Student: The target is a DUF5659 domain-containing protein from Burkholderiales: MSDDAWDIALPPFDADNALLALKRFARDQGLAERSEDWLLAGQAVLTLALDGATIQARLAKRPARSPEWEAFTLQSAPDARRLQDELRRRLLRWKDDR

The starting antibody Fv, numbered sequentially along each chain, is: VH: QVQLQESGPGLVKPSETLSLTCTVSGFFDVWSLVHWVRQAPGKGLEWLGVINGVGRTVYNTPFTSRLTISVDTSKNQFSLKLSSVTAADTAVYYCARSYGETIEHWGQGTLVTVSS VL: EIVLTQSPDFQSVTPKEKVTITCRASQSVSDYLHWYQQKPDQSPKLLIKHVVELQSGIPSRFSGSGSGTDFTLTINSLEAEDAATYYCQQGESLPVTFGQGTKLEIK

A model of the two together, with the target as the first chain:
């Protein structure tokens, strides 16, 4: 999403609140929380950690015991929304590959 | 469970201001947005605008001069004011809650008729 | 502003038949495309979000497909209670826009 109006309309970024929302989203997607890791059928596919006023996140490129990670730094509400969208899209792809 | 309820006068005279309130109950996430959408009788859905939890708004272009959307966060209460109404503003008015860009929960709607 | 054009505007349909409704966007909306059902004198109800995500409580005969600019809502075996008006909605950019609606009636 590259709409300046959405940047105005989306809630202001607060890393603590954004982290809670991301955790709720991950749980709703069926992931299990283990510390900073979020597991799909026992395999970590997402990590989330506060880093001051930002969130350091990683998404697995695909589920594996030792996955290849893609890193994201979340500094805004659009960043957090993009991470949620990408997680959702990956989970759909991985469900279809099963 | 999020619930939204619109309230306000069902009859408004031409040239006056239409004023509605939306009360939101249940869980309201800091990521939630409240939209106002209207539907003229027998017509489609028309988006009016959106407001976030700190009161920032975006209005649909035709309404920028007449529309004010506001929030009282202490009461989880959202307001819509549309000034200088005409018969063309007769519609069912909905408030609705989104998480991001997906409008997920709608109020039941309230009919506002603009008539002398 | 992104214009959404639905097809058809209206369709009279026999129960048990497959129904497809299309939504075409004037520019890409990625997967920020959602479908609503509205029965007479009721508010819209979200059926499908993000093109393919069927909402809880919605019968599995409903499905969505498409990407970018061309999207389809499918009702695989129409039931009498599916008589309603259907709307697509895009959330790629503000203003939020809706398709003009597709009214389904049962023969």
């Amino acid at each position: 999403m590259s709409d300046d109006a959405w940047d105005i309309a989306l809630p202001p970024f607060d890393a603590d609140n954004a982290l809670l929302a991301l955790k709720r989203f991950a749980r709703d997607q069926g992931l299990a929380e283990r510390s900073e890791d979020w597991l799909l059928a026992g395999q970590a596919v997402l990590t989330l950690a506060l880093d001051g006023a930002t969130i350091q996140a990683r998404l697995a490129k695909r589920p594996a015991r030792s996955p290849e990670w893609e890193a994201f730094t979340l500094q805004s509400a659009p960043d957090a929304r993009r991470l949620q969208d990408e997680l959702r899209r990956r989970l759909l792809r991985w469900k279809d590959d099963r | 469970q999020v619930q939204l309820q619109e309230s306000g006068p069902g009859l408004v005279k031409p040239s006056e201001t239409l004023s509605l309130t939306c009360t939101v109950s249940g869980f309201f996430d800091v990521w939630s947005l409240v939209h106002w959408v209207r539907q003229a009788p027998g017509k489609g859905l028309e988006w009016l605008g959106v407001i976030n939890g700190v009161g920032r708004t975006v209005y649909n272009t035709p309404f920028t001069s007449r529309l004010t959307i506001s929030v009282d966060t202490s009461k989880n209460q959202f307001s819509l004011k549309l000034s200088s109404v005409t018969a063309a503003d007769t519609a069912v008015y909905y408030c609705a809650r989104s998480y991001g860009e997906t409008i997920e929960h709608w109020g039941q709607g309230t009919l506002v008729t603009v008539s002398s | 502003e992104i214009v959404l054009t639905q097809s058809p505007d209206f369709q009279s349909v026999t129960p048990k038949e497959k129904v497809t409704i299309t939504c075409r966007a004037s520019q890409s909306v990625s997967d920020y495309l959602h479908w609503y059902q509205q029965k007479p004198d009721q508010s819209p109800k979200l059926l499908i979000k993000h093109v393919v995500e069927l909402q809880s409580g919605i019968p599995s005969r409903f499905s969505g497909s498409g990407s970018g600019t061309d999207f389809t809502l499918t009702i695989n075996s129409l039931e009498a209670e599916d008589a309603a008006t259907y709307y697509c909605q895009q959330g790629e950019s503000l203003p939020v826009t809706f398709g003009q609606g597709t009214k389904l009636e049962i023969k």

Tutor: All structures and binding outcomes here are computed predictions, not measurements.

Student: Light-chain Leu94 rests against target Ala5 and Trp6, and its backbone hydrogen-bonds to Asp3. Might changing leucine 94 to valine weaken predicted binding?

Tutor: Yes, greatly, so the starting design remains the baseline. The variant has no reliable placement on the target. Perhaps the shorter valine cannot reach the same surface.

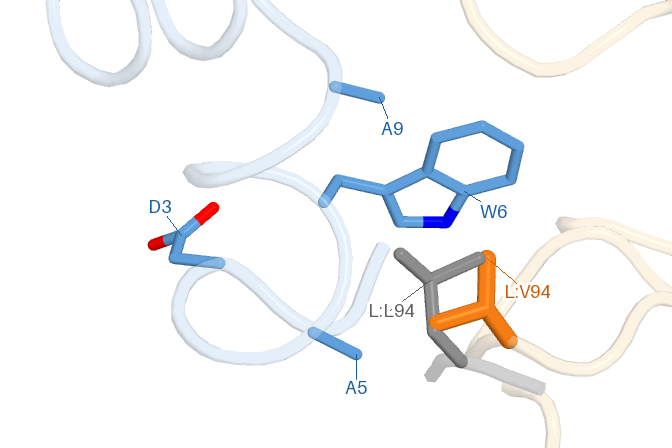
Light-chain leucine 94 (gray) to valine (orange), with target Asp3, Ala5, Trp6 and Ala9 (blue). The close-ups each come from a single predicted structure, whose polar contacts are dashed; a bond that most other predictions lack is treated as absent in the text.

Student: Heavy-chain Leu33 contacts target Leu10 and Pro11, while heavy-chain Arg56 grazes target Ile8. Is predicted binding better with leucine 33 to phenylalanine plus arginine 56 to isoleucine?

Tutor: Yes, better, and both enter the baseline. Phe33 meets target Trp6, Ala9 and Leu10, and Ile56 meets target Ala9. Nonpolar side chains probably suit this greasy stretch, though neither edit can be credited alone.

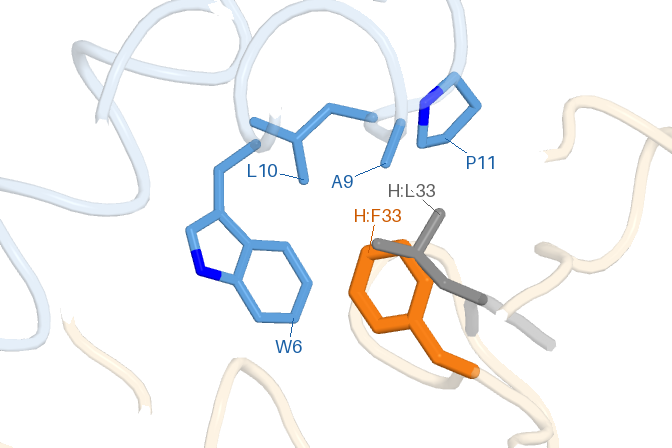
Heavy-chain leucine 33 to phenylalanine, with target Trp6, Ala9, Leu10 and Pro11.

Student: Heavy-chain Val30 now touches target Pro11. How would you characterise valine 30 to tyrosine?

Tutor: Favourable: modelled binding improves, and the edit is kept. Tyr30 retains target Pro11, adds Asn17, Ala18 and Ala77, and hydrogen-bonds to the Pro12 backbone. Its ring and hydroxyl seem to reach partners that valine cannot.

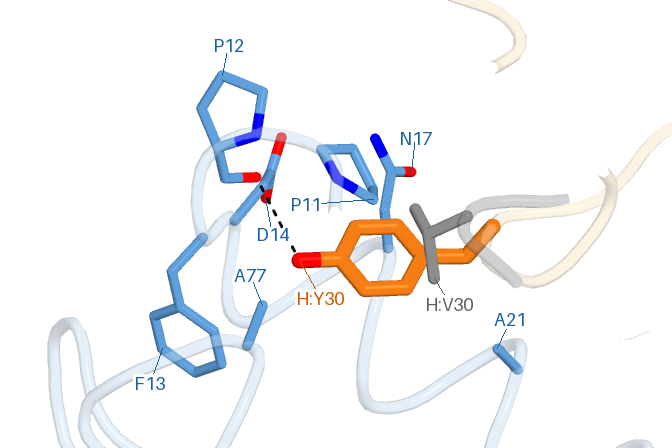
Heavy-chain valine 30 to tyrosine, with target Pro11, Pro12, Asn17 and Ala77.

Student: Heavy-chain Glu101 touches target Trp6 and pairs with Arg81, but lies near the like-charged Asp85. Light-chain Tyr32 hydrogen-bonds to target Asp85 and Arg89. Is glutamate 101 to glutamine with tyrosine 32 to tryptophan a gain or a loss?

Tutor: A predicted loss, so neither is kept. Gln101 hydrogen-bonds to target Arg81 without a salt bridge, and Trp32 touches target Asp85 without tyrosine's hydrogen bonds. Those losses may outweigh any relief of charge repulsion.

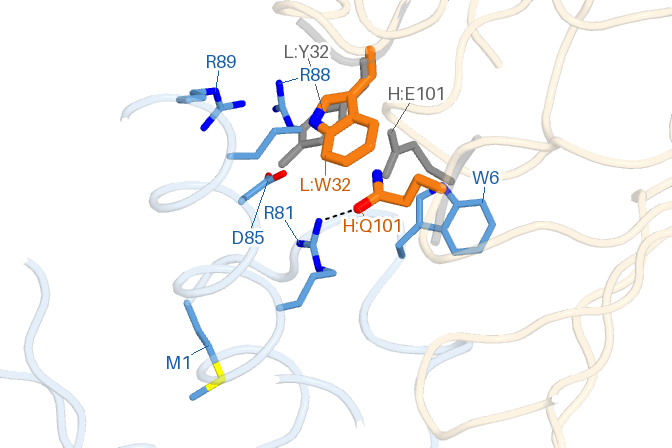
Heavy-chain glutamate 101 to glutamine and light-chain tyrosine 32 to tryptophan, with target Trp6, Arg81, Asp85 and Arg89.

Student: Heavy-chain Trp31 lies against target Leu10, Ala80, Arg81 and Gln84, hydrogen-bonding to that glutamine. I wonder whether tryptophan 31 to isoleucine weakens predicted binding.

Tutor: Yes, by a lot, and the baseline stands. Ile31 only brushes target Gln84, and heavy-chain Ile56 and Val58 lose target Ala9. Being hydrophobic is apparently insufficient here without the broad indole ring.

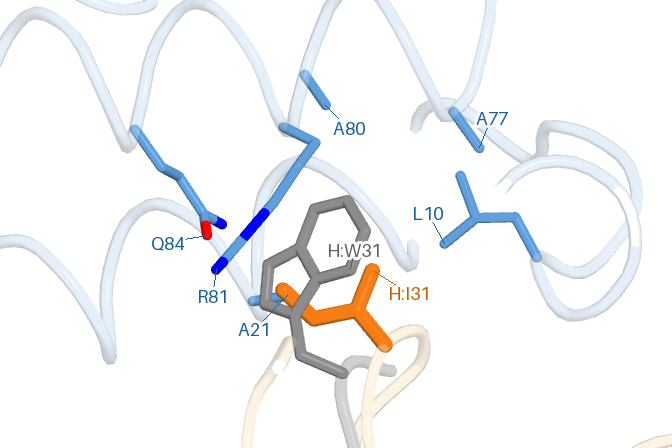
Heavy-chain tryptophan 31 to isoleucine, with target Leu10, Ala80, Arg81 and Gln84.

Student: Heavy-chain Tyr99 contacts target Phe25 and hydrogen-bonds to Gln84. Light-chain Asp31 forms salt bridges with target Arg88 and Arg89. Is modelled binding better with tyrosine 99 to tryptophan and aspartate 31 to glutamate?

Tutor: No, far worse, and both are dropped. Glu31 keeps the bridges, and Trp99 meets target Ala21, Arg24 and Phe25. However, heavy-chain positions 99 and 31 both lose their hydrogen bonds to target Gln84. That is a plausible cause, although the edits are not separated.

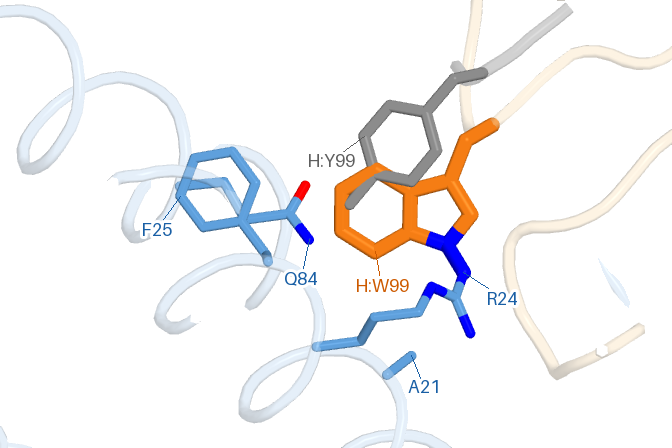
Heavy-chain tyrosine 99 to tryptophan, with target Ala21, Arg24, Phe25 and Gln84.

Student: Heavy-chain Gly100 hardly reaches target Trp6, and heavy-chain Glu101 still sits by target Trp6, Arg81 and Asp85. Characterise glycine 100 to tryptophan with glutamate 101 to glycine.

Tutor: Favourable: predicted binding improves, and both join the baseline. Trp100 nestles against target Trp6, Leu10, Ala77 and Arg81 and hydrogen-bonds to Gln84, while Gly101 just skims target Trp6. The indole probably fills unused space, and glycine may make room while removing the repulsion. Together they appear to repay the lost salt bridge.

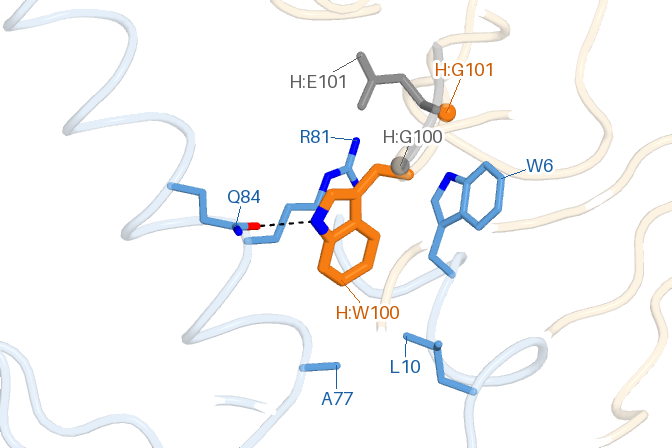
Heavy-chain glycine 100 to tryptophan and glutamate 101 to glycine, with target Trp6, Leu10, Ala77, Arg81 and Gln84.

Student: Heavy-chain Phe27 leans on target Arg24, and heavy-chain Tyr99 still engages target Phe25 and Gln84. Is phenylalanine 27 to glutamate with tyrosine 99 to leucine a gain or a loss?

Tutor: A large predicted loss, leaving the baseline unchanged. No dependable bound arrangement emerges. Removing two aromatic rings and a hydrogen-bonding hydroxyl could be responsible, but the blame cannot be divided.

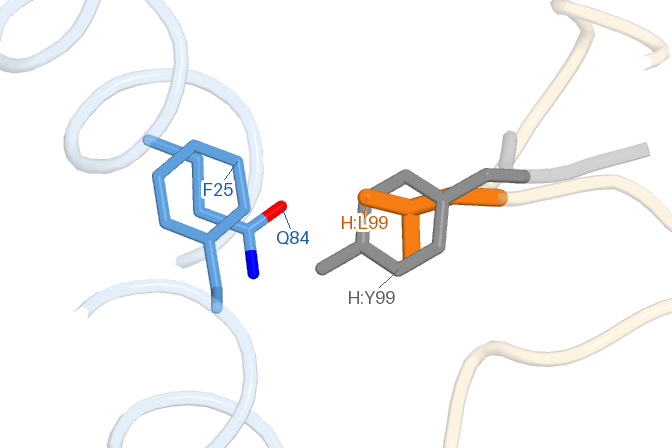
Heavy-chain tyrosine 99 to leucine, with target Phe25 and Gln84.

Student: Light-chain Glu53 lies along target Arg88 and forms a salt bridge with it. Might glutamate 53 to aspartate weaken computed binding?

Tutor: Yes, it comes out weaker, so glutamate stays. Asp53 has no consistent contact with the target. The charge is the same, but a side chain one carbon shorter seems unable to deliver it to the arginine.

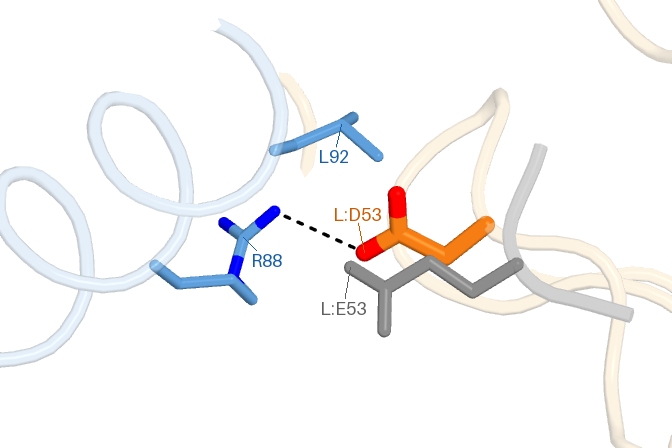
Light-chain glutamate 53 to aspartate, with target Arg88 and Leu92.

Student: Heavy-chain Val58 contacts target Ile8 and Ala9. Light-chain Glu92 holds target Arg81 through a salt bridge and a backbone hydrogen bond. Is predicted binding better with valine 58 to glutamate and glutamate 92 to aspartate?

Tutor: No, worse, and neither carries forward. Glu58 finds no lasting partner, and Asp92 only grazes target Ser2, Ala5, Trp6 and Arg81. Charge beside a nonpolar patch, a shortened acid, or both could explain it.

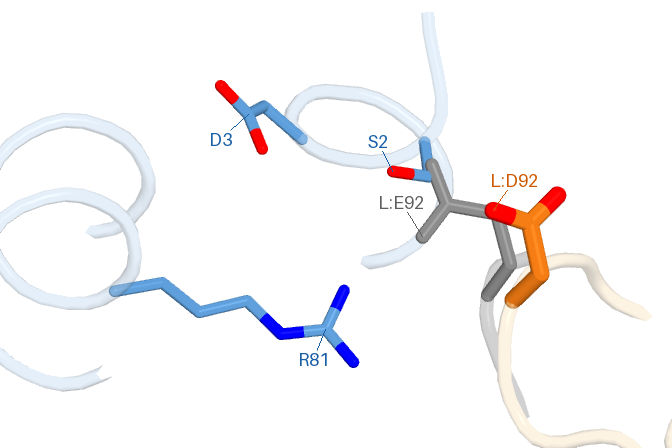
Light-chain glutamate 92 to aspartate, with target Ser2, Asp3 and Arg81.

Student: With light-chain Glu92 still paired to target Arg81, what is the effect of glutamate 92 to phenylalanine?

Tutor: Unfavourable: modelled binding suffers, and the edit is dropped. Phe92 merely brushes target Ile8, and the antibody settles differently, losing heavy-chain Tyr30's hold on target Asp14 and Ala18. The salt bridge may help set the overall orientation.

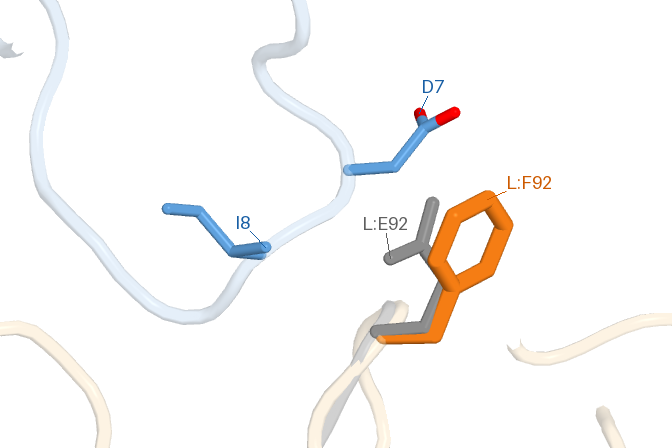
Light-chain glutamate 92 to phenylalanine, with target Asp7 and Ile8 and the old binder overlaid on the new pose.

Student: Heavy-chain Asp29 forms a salt bridge with target Arg24. In your view, is aspartate 29 to tryptophan a gain or a loss?

Tutor: Seemingly neither; the prediction is a wash, and the baseline keeps aspartate. Trp29 lightly touches target Pro11 and Asn17, while heavy-chain Phe28 picks up target Leu20, Ala21 and Arg24. That packing may offset the bridge and other contacts lost.

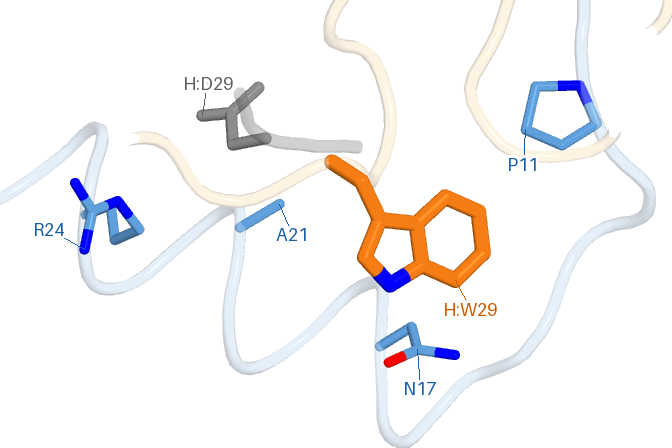
Heavy-chain aspartate 29 to tryptophan, with target Pro11, Asn17, Ala21 and Arg24.

Student: Near that bridge, heavy-chain Trp31 now covers target Leu10, Ala18, Ala21 and Ala80. Would heavy-chain aspartate 29 to proline with tryptophan 31 to arginine weaken predicted binding?

Tutor: Yes, severely, so both are discarded. The complex is too uncertain for reading contacts. Arginine would bring charge to a nonpolar patch, and proline might distort the loop.

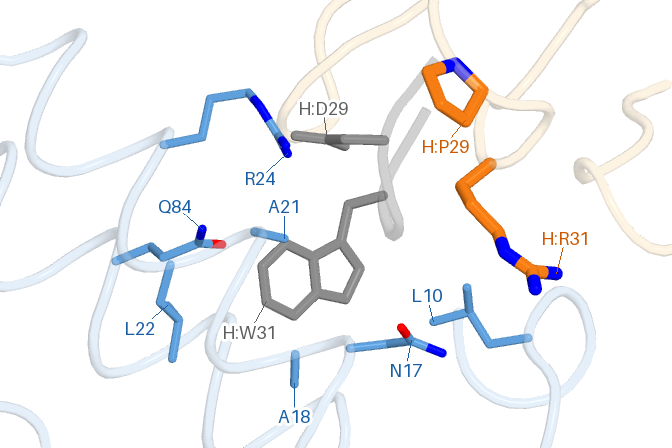
Heavy-chain aspartate 29 to proline and tryptophan 31 to arginine, overlaid on the earlier pose, with target Leu10, Ala18, Ala21 and Arg24.

Student: Heavy-chain Ile56 sits against target Ala9, Leu10 and Pro11, while light-chain Ser93 skims target Trp6. Is modelled binding better with isoleucine 56 to tryptophan and serine 93 to valine?

Tutor: No, worse, and the baseline holds. Trp56 meets target Pro11 and Pro12, Val93 makes no stable contact, and the antibody moves on the target. The indole may be too bulky for isoleucine's spot, though valine could contribute.

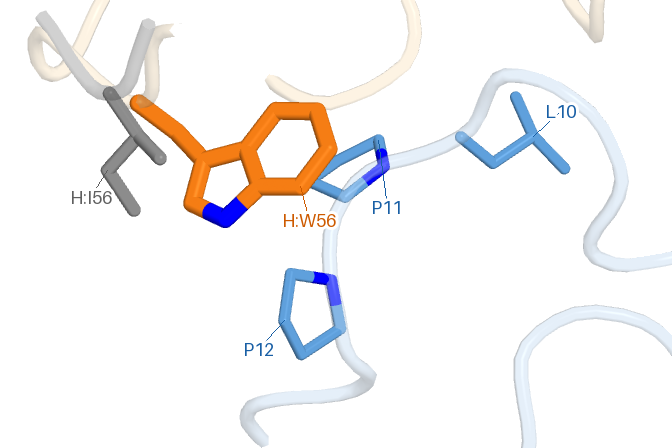
Heavy-chain isoleucine 56 to tryptophan, with target Leu10, Pro11 and Pro12 and the old binder overlaid on the new pose.

Student: Heavy-chain Tyr30 now contacts target Asp14, Asn17 and Ala18, hydrogen-bonding to the Asp14 backbone. Characterise tyrosine 30 to arginine.

Tutor: Very unfavourable: predicted binding suffers badly, so tyrosine stays. There is no trustworthy placement to inspect. A flexible, charged side chain presumably substitutes poorly for a flat ring.

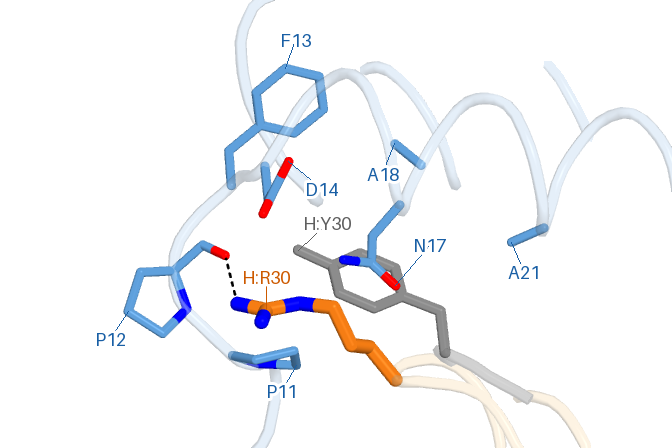
Heavy-chain tyrosine 30 to arginine, with target Asp14, Asn17 and Ala18.

Student: Light-chain His50 rests against target Arg88. Is histidine 50 to tryptophan a gain or a loss?

Tutor: A large predicted loss, so it is not kept. Trp50 still rests on target Arg88, so its own contacts do not explain the result. Elsewhere, heavy-chain Trp31 loses target Ala18, and heavy-chain Ile56 loses target Leu10 and Pro11. The extra bulk might disturb the fit at a distance.

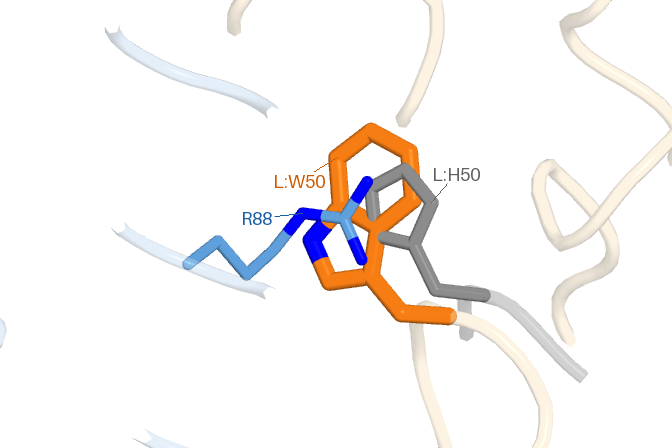
Light-chain histidine 50 to tryptophan, with target Arg88.

Student: Heavy-chain Tyr30 still bonds to the target's Asp14 backbone, and light-chain Tyr32 packs against and hydrogen-bonds to target Arg81 and Asp85. Might tyrosine 30 to phenylalanine with tyrosine 32 to leucine weaken computed binding?

Tutor: Yes, sharply, and neither is kept. Phe30 retains only target Asn17, and Leu32 scarcely reaches target Pro78. Both hydroxyls and much packing disappear, which probably matters, but each edit's share is unknown.

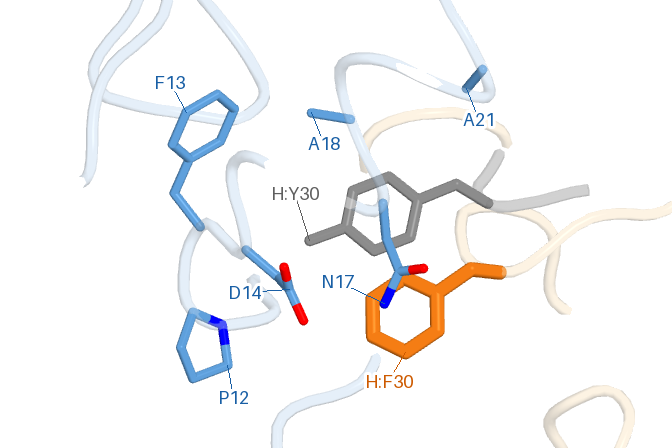
Heavy-chain tyrosine 30 to phenylalanine, with target Asp14, Asn17 and Ala18.

Student: Which design is best overall?

Tutor: The baseline carrying heavy-chain valine 30 to tyrosine, leucine 33 to phenylalanine, arginine 56 to isoleucine, glycine 100 to tryptophan and glutamate 101 to glycine, with the light chain unchanged. Its interface is confidently modelled, and it is predicted to bind far better than the start.

Its sequence is: VH: QVQLQESGPGLVKPSETLSLTCTVSGFFDYWSFVHWVRQAPGKGLEWLGVINGVGITVYNTPFTSRLTISVDTSKNQFSLKLSSVTAADTAVYYCARSYWGTIEHWGQGTLVTVSS VL: EIVLTQSPDFQSVTPKEKVTITCRASQSVSDYLHWYQQKPDQSPKLLIKHVVELQSGIPSRFSGSGSGTDFTLTINSLEAEDAATYYCQQGESLPVTFGQGTKLEIK

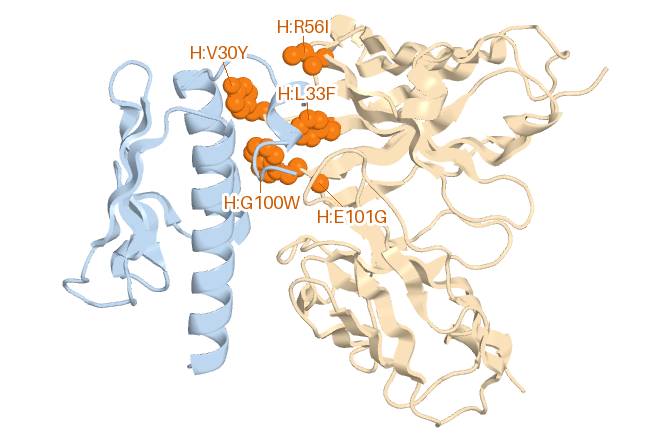
The whole final complex, with the target pale blue, the binder pale orange and side chains that differ from the start as orange spheres.

Student: What does this target want from a binder?

Tutor: The predictions favour heavy-chain aromatics over the target's nonpolar surface around Trp6, Leu10 and the nearby alanines. Single edits support heavy-chain Tyr30, with its ring and hydroxyl, and the broad Trp31. Paired edits support heavy-chain Phe33 with a modestly sized Ile56, Trp100 beside a small Gly101, and keeping Tyr99 bonded to target Gln84.

On the light chain, they favour acids that reach the target's arginines: Glu53 for target Arg88 and Glu92 for target Arg81. They also favour keeping light-chain Leu94 against target Trp6, a compact light-chain His50 and, less certainly, the hydrogen bonds of light-chain Tyr32.

They argue against shortening side chains that already reach a partner, putting charge on the nonpolar patches, and adding bulk where there seems to be no space to fill.